The target is a DUF6483 family protein from Clostridium.

Target sequence: MDIEKIIKDIGKVGAKVLLNKNEKKRESVEFGQVNSIEILKGVLKRLVEEKNYSKAEDILFNELENKTSEELYNIAVEFYNLLLEKSDDDLKGGNFSKEEAQQGLEDIKRFKK

Starting nanobody (VHH), numbered sequentially along the chain: QVQLQESGGGLVQAGGSLRLSCAASGRTLRRYYVGWFRQAPGKEREFVAAVSRNGGSTYYADSVKGRFTISRDNAKNTVFLQMNSLKPEDTAVYYCAGAILANGPLEEEEVAYWGKGTQVTVSS

Structure prediction before any mutation:
């Protein structure tokens, strides 16, 4: 499954919903955001299961940069805690390390509301 | 902790070129906006150039626009500052700077990690 395509398709679906509802509606950003958070959690979980840790991290930081929310910050903390629970060998298998995860957890504090 | 290391400084004649490099420990550089500041003797440190995490946006001080080019190679975990048409007033210590969040040109307050600096001297 191409997770990058899924993320892009979610954006397209949100735009179609706006166009179909027509016209004077501006709440779709909030609606799309709620759906995007649930799908983001699934995408991050899938990438971690595939040991694609760096790509999961890149997607997470792009989301953090585009918006600030307590929910997104908590997802980021949960992501790094999940990585820190893995063995050194699991992380190395995905070209990652506990040091990188620890630094990431520290770096995301800038996004704390 | 992230460590930034500059290289490529030195002495060059006016009109010449230098390329500065900034490297970071591990694979953490791709998470940061990276920029260059410089400090000439007796002056305050000033912004020179910055590049976004994915390289898609670049920013330059007016004094260097058109002469300096910032770029990044996240695969090599390195950021470069190509400095062309150098002038004596470009003489300074150049610092690599990393920020987690930035709104275009870097402000010193946004910088989370500093390098130690590399001397650039442009002789007339």
């Amino acid at each position: 499954m191409d997770i990058e395509k899924i993320i892009k398709d979610i954006g397209k679906v949100g735009a179609k919903v706006l166009l179909n509802k027509n016209e004077k509606k501006r709440e779709s950003v909030e609606f799309g955001q709620v759906n995007s958070i649930e799908i983001l959690k699934g995408v991050l979980k899938r990438l971690v299961e595939e040991k694609n840790y760096s790509k999961a991290e890149d997607i997470l930081f792009n989301e953090l940069e585009n918006k600030t929310s307590e929910e997104l910050y908590n997802i980021a903390v949960e992501f790094y805690n999940l990585l820190l629970e893995k063995s050194d060998d699991d992380l190395k298998g995905g070209n990652f390390s506990k040091e990188e995860a620890q630094q990431g957890l520290e770096d995301i504090k800038r996004f704390k509301k | 902790q992230v460590q930034l290391q500059e290289s490529g400084g030195g002495l060059v004649q006016a009109g010449g070129s230098l390329r500065l490099s900034c490297a970071a420990s591990g694979r953490t550089l791709r998470r940061y906006y990276v920029g260059w500041f410089r400090q000439a003797p007796g002056k305050e440190r000033e912004f020179v150039a910055a590049v976004s995490r994915n390289g898609g946006s670049t920013y330059y001080a007016d004094s260097v626009k058109g002469r300096f080019t910032i770029s990044r190679d996240n695969a090599k975990n390195t950021v470069f500052l190509q400095m062309n048409s150098l002038k004596p007033e470009d003489t300074a210590v150049y610092y690599c700077a990393g920020a987690i969040l930035a709104n275009g040109p870097l402000e010193e307050e946004e910088v989370a990690y500093w390098g130690k600096g590399t001397q650039v001297t442009v002789s007339s």

All structures and outcomes here are computed predictions rather than measurements, and real binding may differ.

We begin with R30->N in the binder's CDR1, where arginine hydrogen-bonds to target S54 and forms a salt bridge with target D58. Should this mutation be made, recognition of the target is predicted to deteriorate sharply. The mutant has no reliable pose, perhaps because a short, neutral amide cannot replace the charge pair. The starting design remains the parent, the design on which each mutation is made and judged.

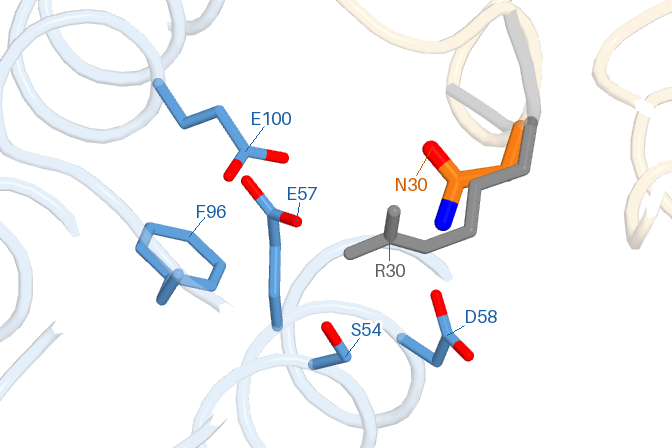
R30->N laid onto the parent's pose, with the old side chain gray, the new one orange, and target S54, E57, D58 and E100 blue. Only one of the repeated predictions is pictured each time, with dashes for its possible hydrogen bonds; some don't hold up in repeat predictions, and the text doesn't count them.

R30->H replaces the same arginine, the partner of target S54 and D58. After this mutation, the binder is expected to show roughly the parent's affinity. Histidine rests against target S54 and E57 and hydrogen-bonds to E57 and D58, which may offset the lost salt bridge. The parent is unchanged.

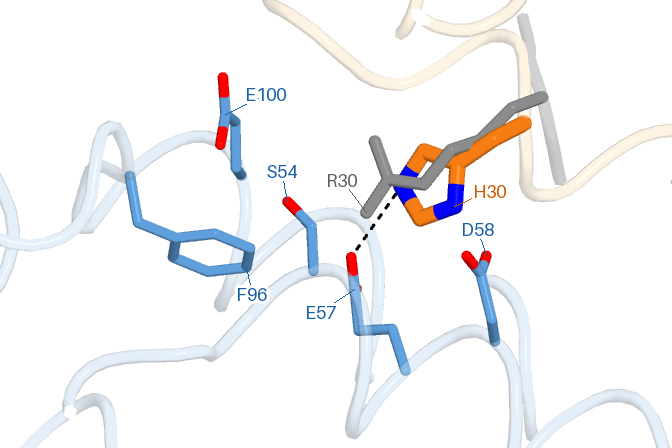
R30->H beside target S54, E57, D58 and E100.

Y32->R changes a CDR1 tyrosine that lies against target D107 and hydrogen-bonds to it. This mutation seems strongly unfavorable to predicted binding. The model cannot place the mutant with confidence. Arginine could in principle pair with aspartate, so the fit of the tyrosine probably matters more here than charge.

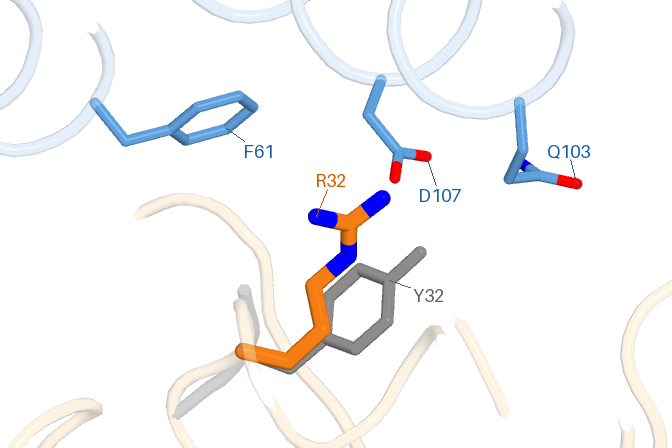
Y32->R laid onto the parent's pose, with target F61, Q103 and D107.

In CDR2, R53->F removes an arginine that forms a salt bridge with target E65 and a hydrogen bond to the backbone of target F61. Per the model, binding falls far below the parent's. No dependable pose emerges, plausibly because a phenyl ring can make neither polar interaction.

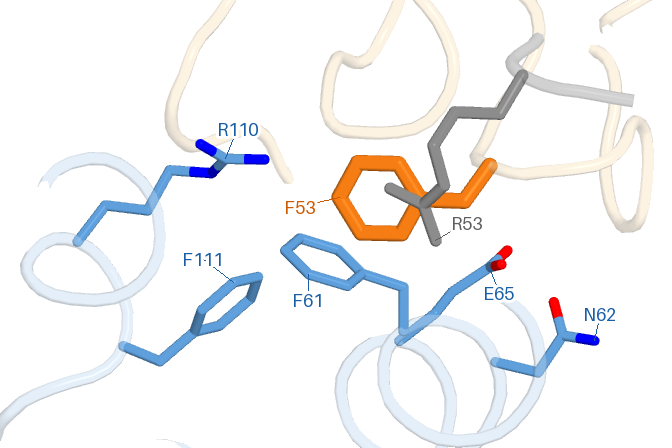
R53->F near target F61, N62, E65, R110 and F111.

I100->K alters a CDR3 isoleucine nestled against target D107, R110 and F111. With lysine there, recognition is expected to deteriorate severely. The docking becomes uncertain. A likely reason is that lysine gives up branched, nonpolar packing and brings a positive charge close to target R110.

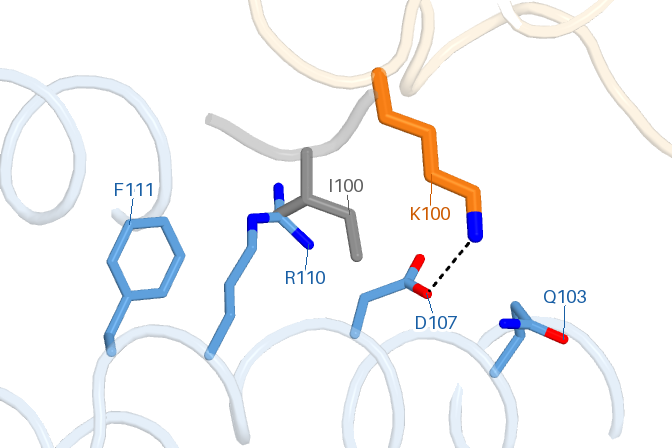
I100->K among target Q103, D107, R110 and F111.

Back in CDR1, R31->N replaces an arginine that lies against target E57 and F61 and forms salt bridges with E57 and D107. After this mutation, the binder shows a large loss in predicted affinity. There is no trustworthy pose to inspect, but asparagine presumably lacks both the charge and the length to link these acids.

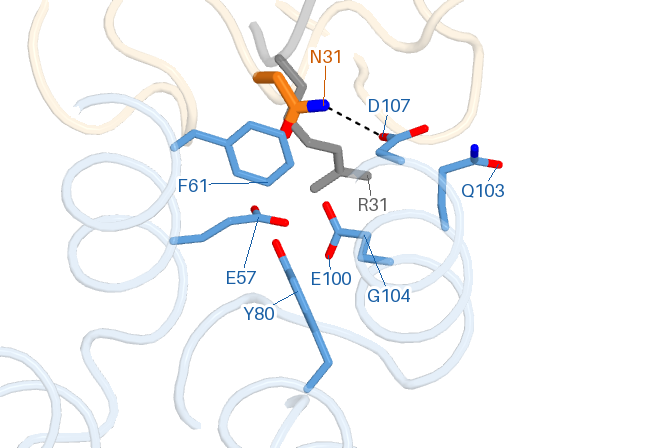
R31->N with target E57, F61, E100 and D107.

R27->I changes a CDR1 arginine that only grazes target N95 and E100. Placed in the parent, it appears highly unfavorable to modelled binding. The mutant cannot be docked reliably, and such faint original contacts do not explain so large an effect. Longer-range attraction to the acidic surface may contribute.

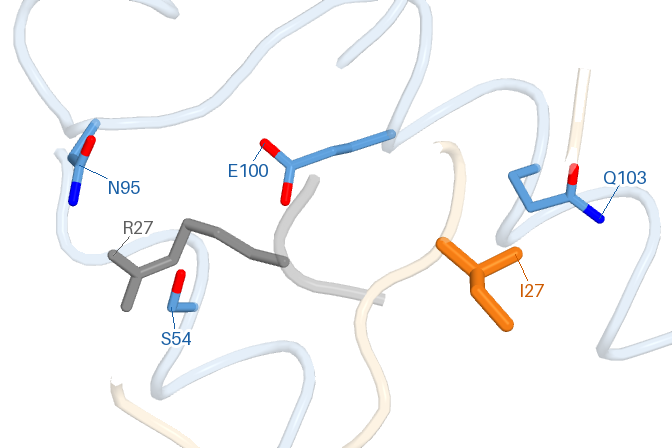
R27->I laid onto the parent's pose, with target S54, N95, E100 and Q103.

R30->K puts lysine in place of the binder arginine that contacts target S54 and D58. Per the model, binding moves neither up nor down to any clear degree. Lysine keeps the salt bridge to D58 without the hydrogen bond to S54, suggesting that this bond is dispensable. The starting design is still the parent.

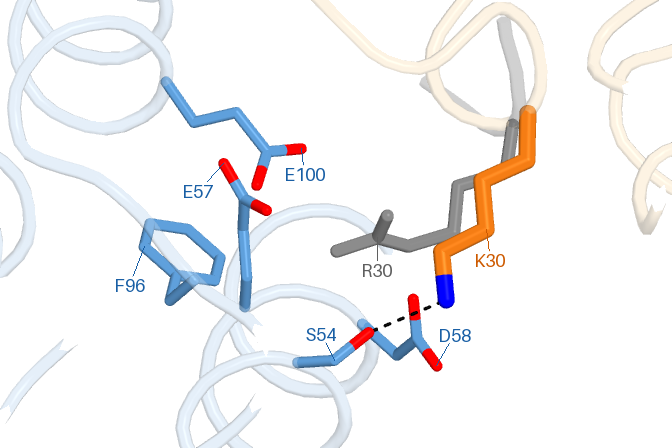
R30->K beside target S54, E57, D58 and E100.

R31->K exchanges the binder arginine that bridges target E57 and D107 and leans on F61. Should this mutation be made, recognition is predicted to improve greatly. Lysine keeps both salt bridges and the F61 contact, and adds a salt bridge to target E100. Nearby, binder T28 gains packing and a backbone hydrogen bond with E100, while binder R27 meets target E99. The compact ammonium group may fit among these acids better than a broad guanidinium. This mutant becomes the parent.

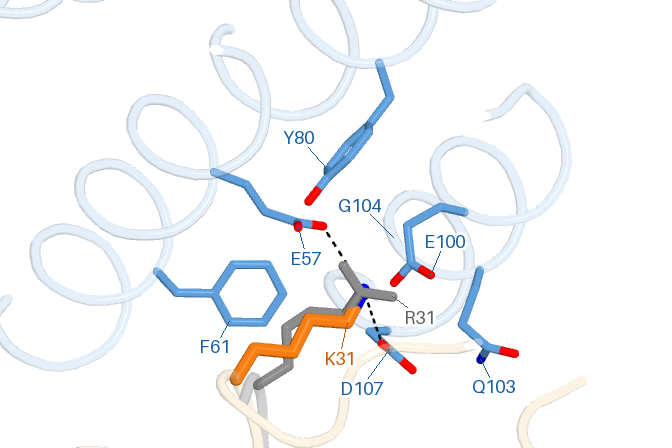
R31->K with target E57, F61, E100 and D107.

G26->L adds a side chain in CDR1 where glycine scarcely reaches target E100. After this mutation, the binder is expected to gain affinity over the parent. Leucine lies along target E99, E100 and Q103, probably covering the nonpolar stems of these polar residues. Neighboring contacts shift too: binder T28 lets go of E100, while binder R27 gains a salt bridge and a backbone hydrogen bond to it, plus a hydrogen bond to the backbone of target N95. The parent now carries G26->L + R31->K.

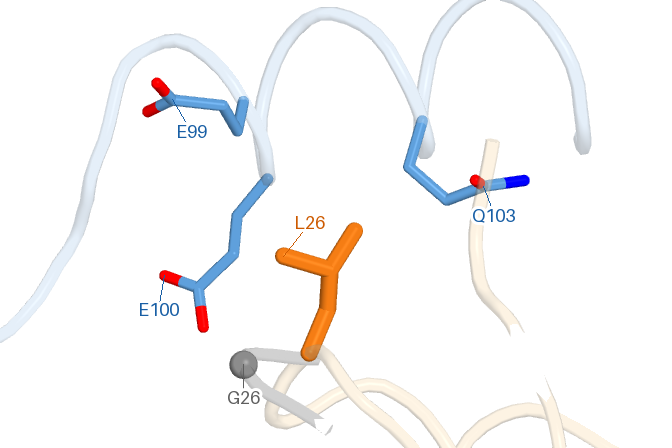
G26->L alongside target E99, E100 and Q103.

L26->N swaps that leucine, which rests on target E99, E100 and Q103, for a polar residue of similar size. The swap seems very unfavorable to predicted binding. Asparagine only brushes E100 and Q103, and binder R27 loses its backbone hydrogen bond to E100. Taken with glycine, this suggests that the position needs nonpolar bulk.

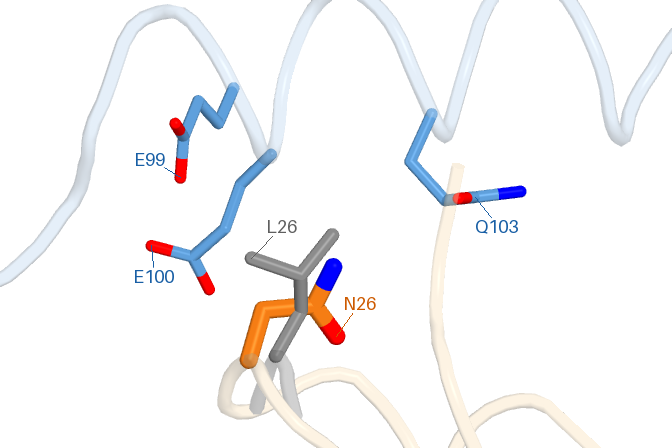
L26->N alongside target E99, E100 and Q103.

Y32->N shortens the binder residue that packs against and hydrogen-bonds to target D107. Per the model, binding moves steeply downward. Asparagine holds no stable contact with the target, and the backbone bond from binder R27 to target E100 is lost. An amide can donate hydrogen bonds, but this one is apparently too short to reach.

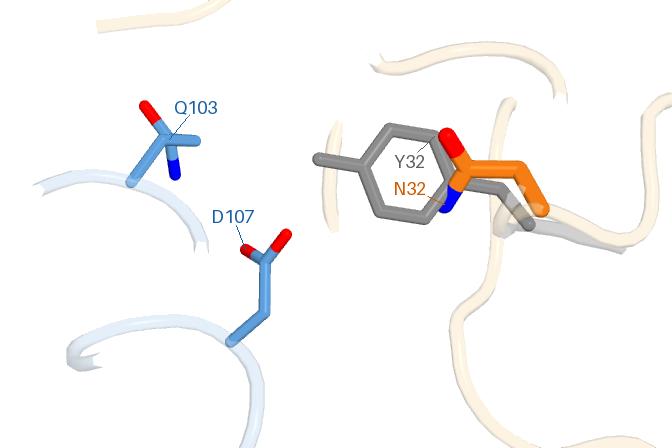
Y32->N near target Q103 and D107.

R53->L replaces the CDR2 arginine, which in this parent forms a salt bridge with target E65. Should leucine take its place, predicted recognition deteriorates markedly. Leucine touches E65 but cannot pair with its charge, and contacts in CDR1 and CDR3 are lost as well. As with phenylalanine, nonpolar bulk seems a poor substitute for the salt bridge.

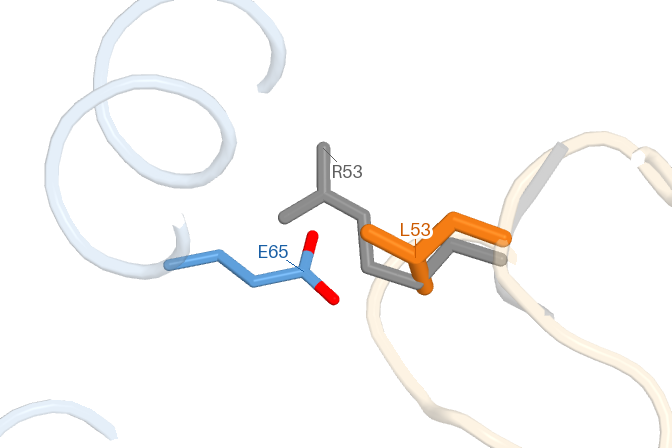
R53->L and target E65, with the parent laid onto the mutant's pose.

R30->S removes a binder arginine that now forms salt bridges with both target E57 and D58. After this mutation, computed affinity is far below the parent's. Serine keeps only a hydrogen bond to D58, and binder R27 loses its bond to target N95 and its salt bridge to target E100. A small, neutral side chain probably engages this acidic patch too weakly.

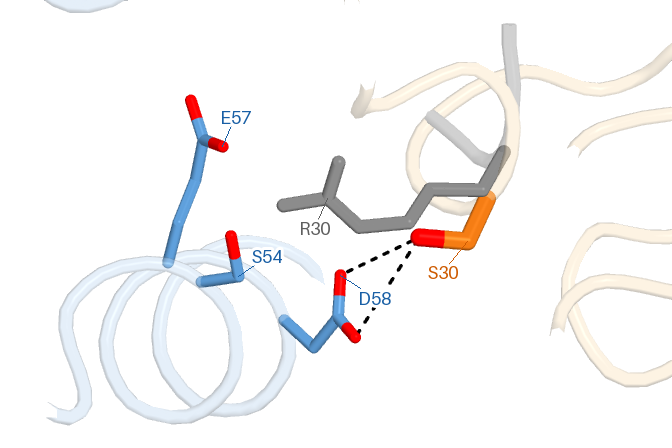
R30->S beside target S54, E57 and D58.

R30->H is next made in the current parent, replacing the arginine paired with target E57 and D58. Here it seems favorable to predicted binding. Histidine again packs against target S54 and E57 and hydrogen-bonds to both acids, and binder L101 gains contact with target E65. The ring may offer a blend of packing and polarity that asparagine and serine lack. Its own contacts match those of the earlier, neutral histidine mutant, so the benefit probably depends on the changes at binder positions 26 and 31. The parent becomes G26->L + R30->H + R31->K.

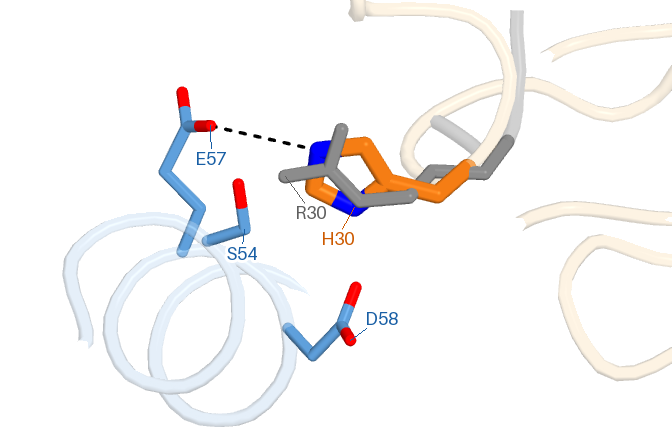
R30->H beside target S54, E57 and D58.

R27->F changes a binder residue whose contact in this parent is a hydrogen bond from its backbone to target E100. Per the model, binding drops a long way. Phenylalanine settles on target E100 and Q103, while binder L26 loses its packing on E99, E100 and Q103. The ring may compete with the leucine for that surface. Isoleucine also fared poorly before L26 was present, so losing the charge may matter in both cases.

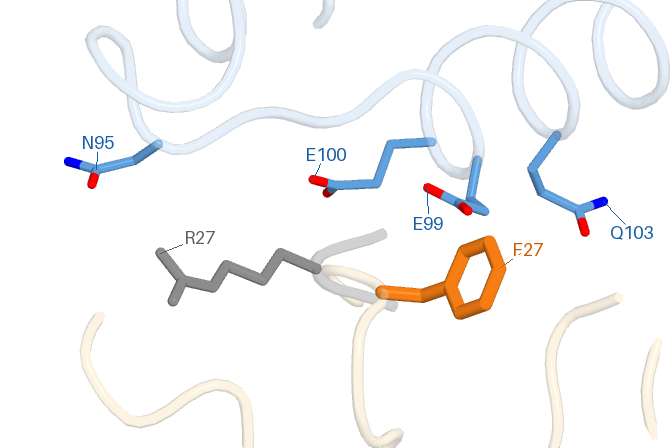
R27->F with target N95, E99, E100 and Q103.

Y32->W enlarges the binder ring that rests on and hydrogen-bonds to target D107. Should this mutation be made, recognition is expected to deteriorate. Tryptophan keeps the hydrogen bond but not the packing, and binder L101 loses contact with target R110. Retaining part of tyrosine's role may explain why the loss is milder than with arginine or asparagine.

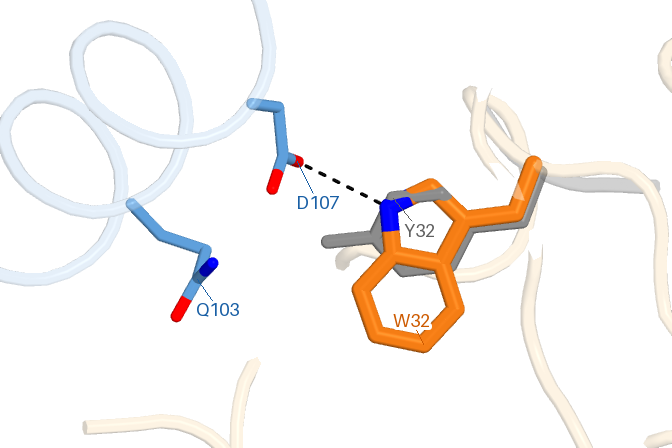
Y32->W near target Q103 and D107.

T28->D replaces a CDR1 threonine that sits against target Q103. After this mutation, the binder shows a large loss in modelled affinity. No convincing pose is found. Repulsion between the new carboxylate and nearby target E100 is a reasonable guess, and the parent keeps its threonine.

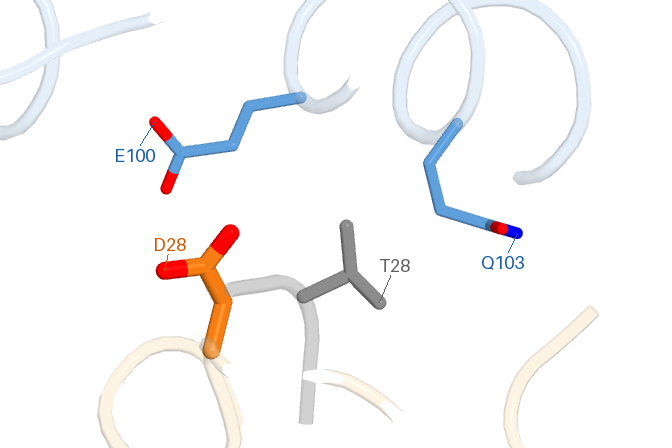
T28->D near target E100 and Q103.

The best design overall carries G26->L + R30->H + R31->K, all in CDR1. Its interface is modelled with confidence, and it is predicted to bind far better than the starting nanobody.

Final sequence: QVQLQESGGGLVQAGGSLRLSCAASLRTLHKYYVGWFRQAPGKEREFVAAVSRNGGSTYYADSVKGRFTISRDNAKNTVFLQMNSLKPEDTAVYYCAGAILANGPLEEEEVAYWGKGTQVTVSS

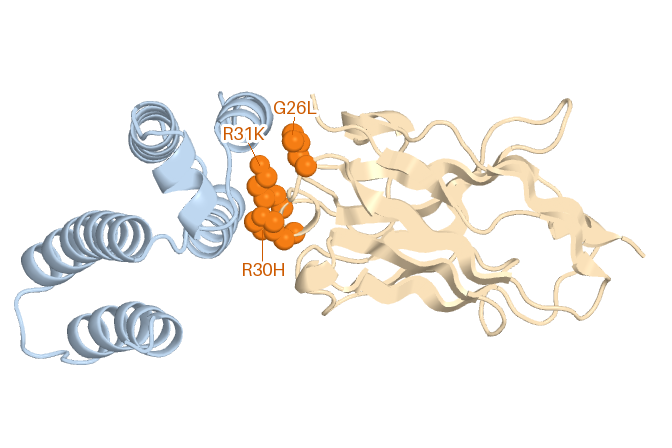
The final complex, with the target pale blue, the binder pale orange, and side chains that differ from the start as orange spheres.

Against this acidic, mostly helical surface, the predictions favor well-fitted positive charges and hydrogen-bond donors, flanked by nonpolar packing. In the binder's CDR1, they favor leucine at 26 against target E99, E100 and Q103, lysine at 31 between target E57 and D107, and tyrosine at 32 on D107. Position 30, facing target E57 and D58, does best with histidine once L26 and K31 are present, although arginine, lysine and histidine are about equal in the starting design. Binder R27 and T28 are worth keeping despite their modest contacts, as is R53 for its salt bridge to target E65.

In CDR3, binder I100 and L101 supply nonpolar packing against target R110 and F111. Binder Y33 hydrogen-bonds to target E65, binder Y113 to target Q103 and D107, and the backbone of binder V2 to Q103. Of these binder residues only I100 is varied, so the preferences of the others remain open.

The predictions disfavor short, neutral polar residues at binder positions 26, 30, 31 and 32, hydrophobic replacements at 27 and 53, aspartate at 28 and tryptophan at 32. They also argue against adding positive charge simply because the site is acidic: arginine at 32 and lysine at 100 each replace a packed side chain, at a large cost in predicted binding.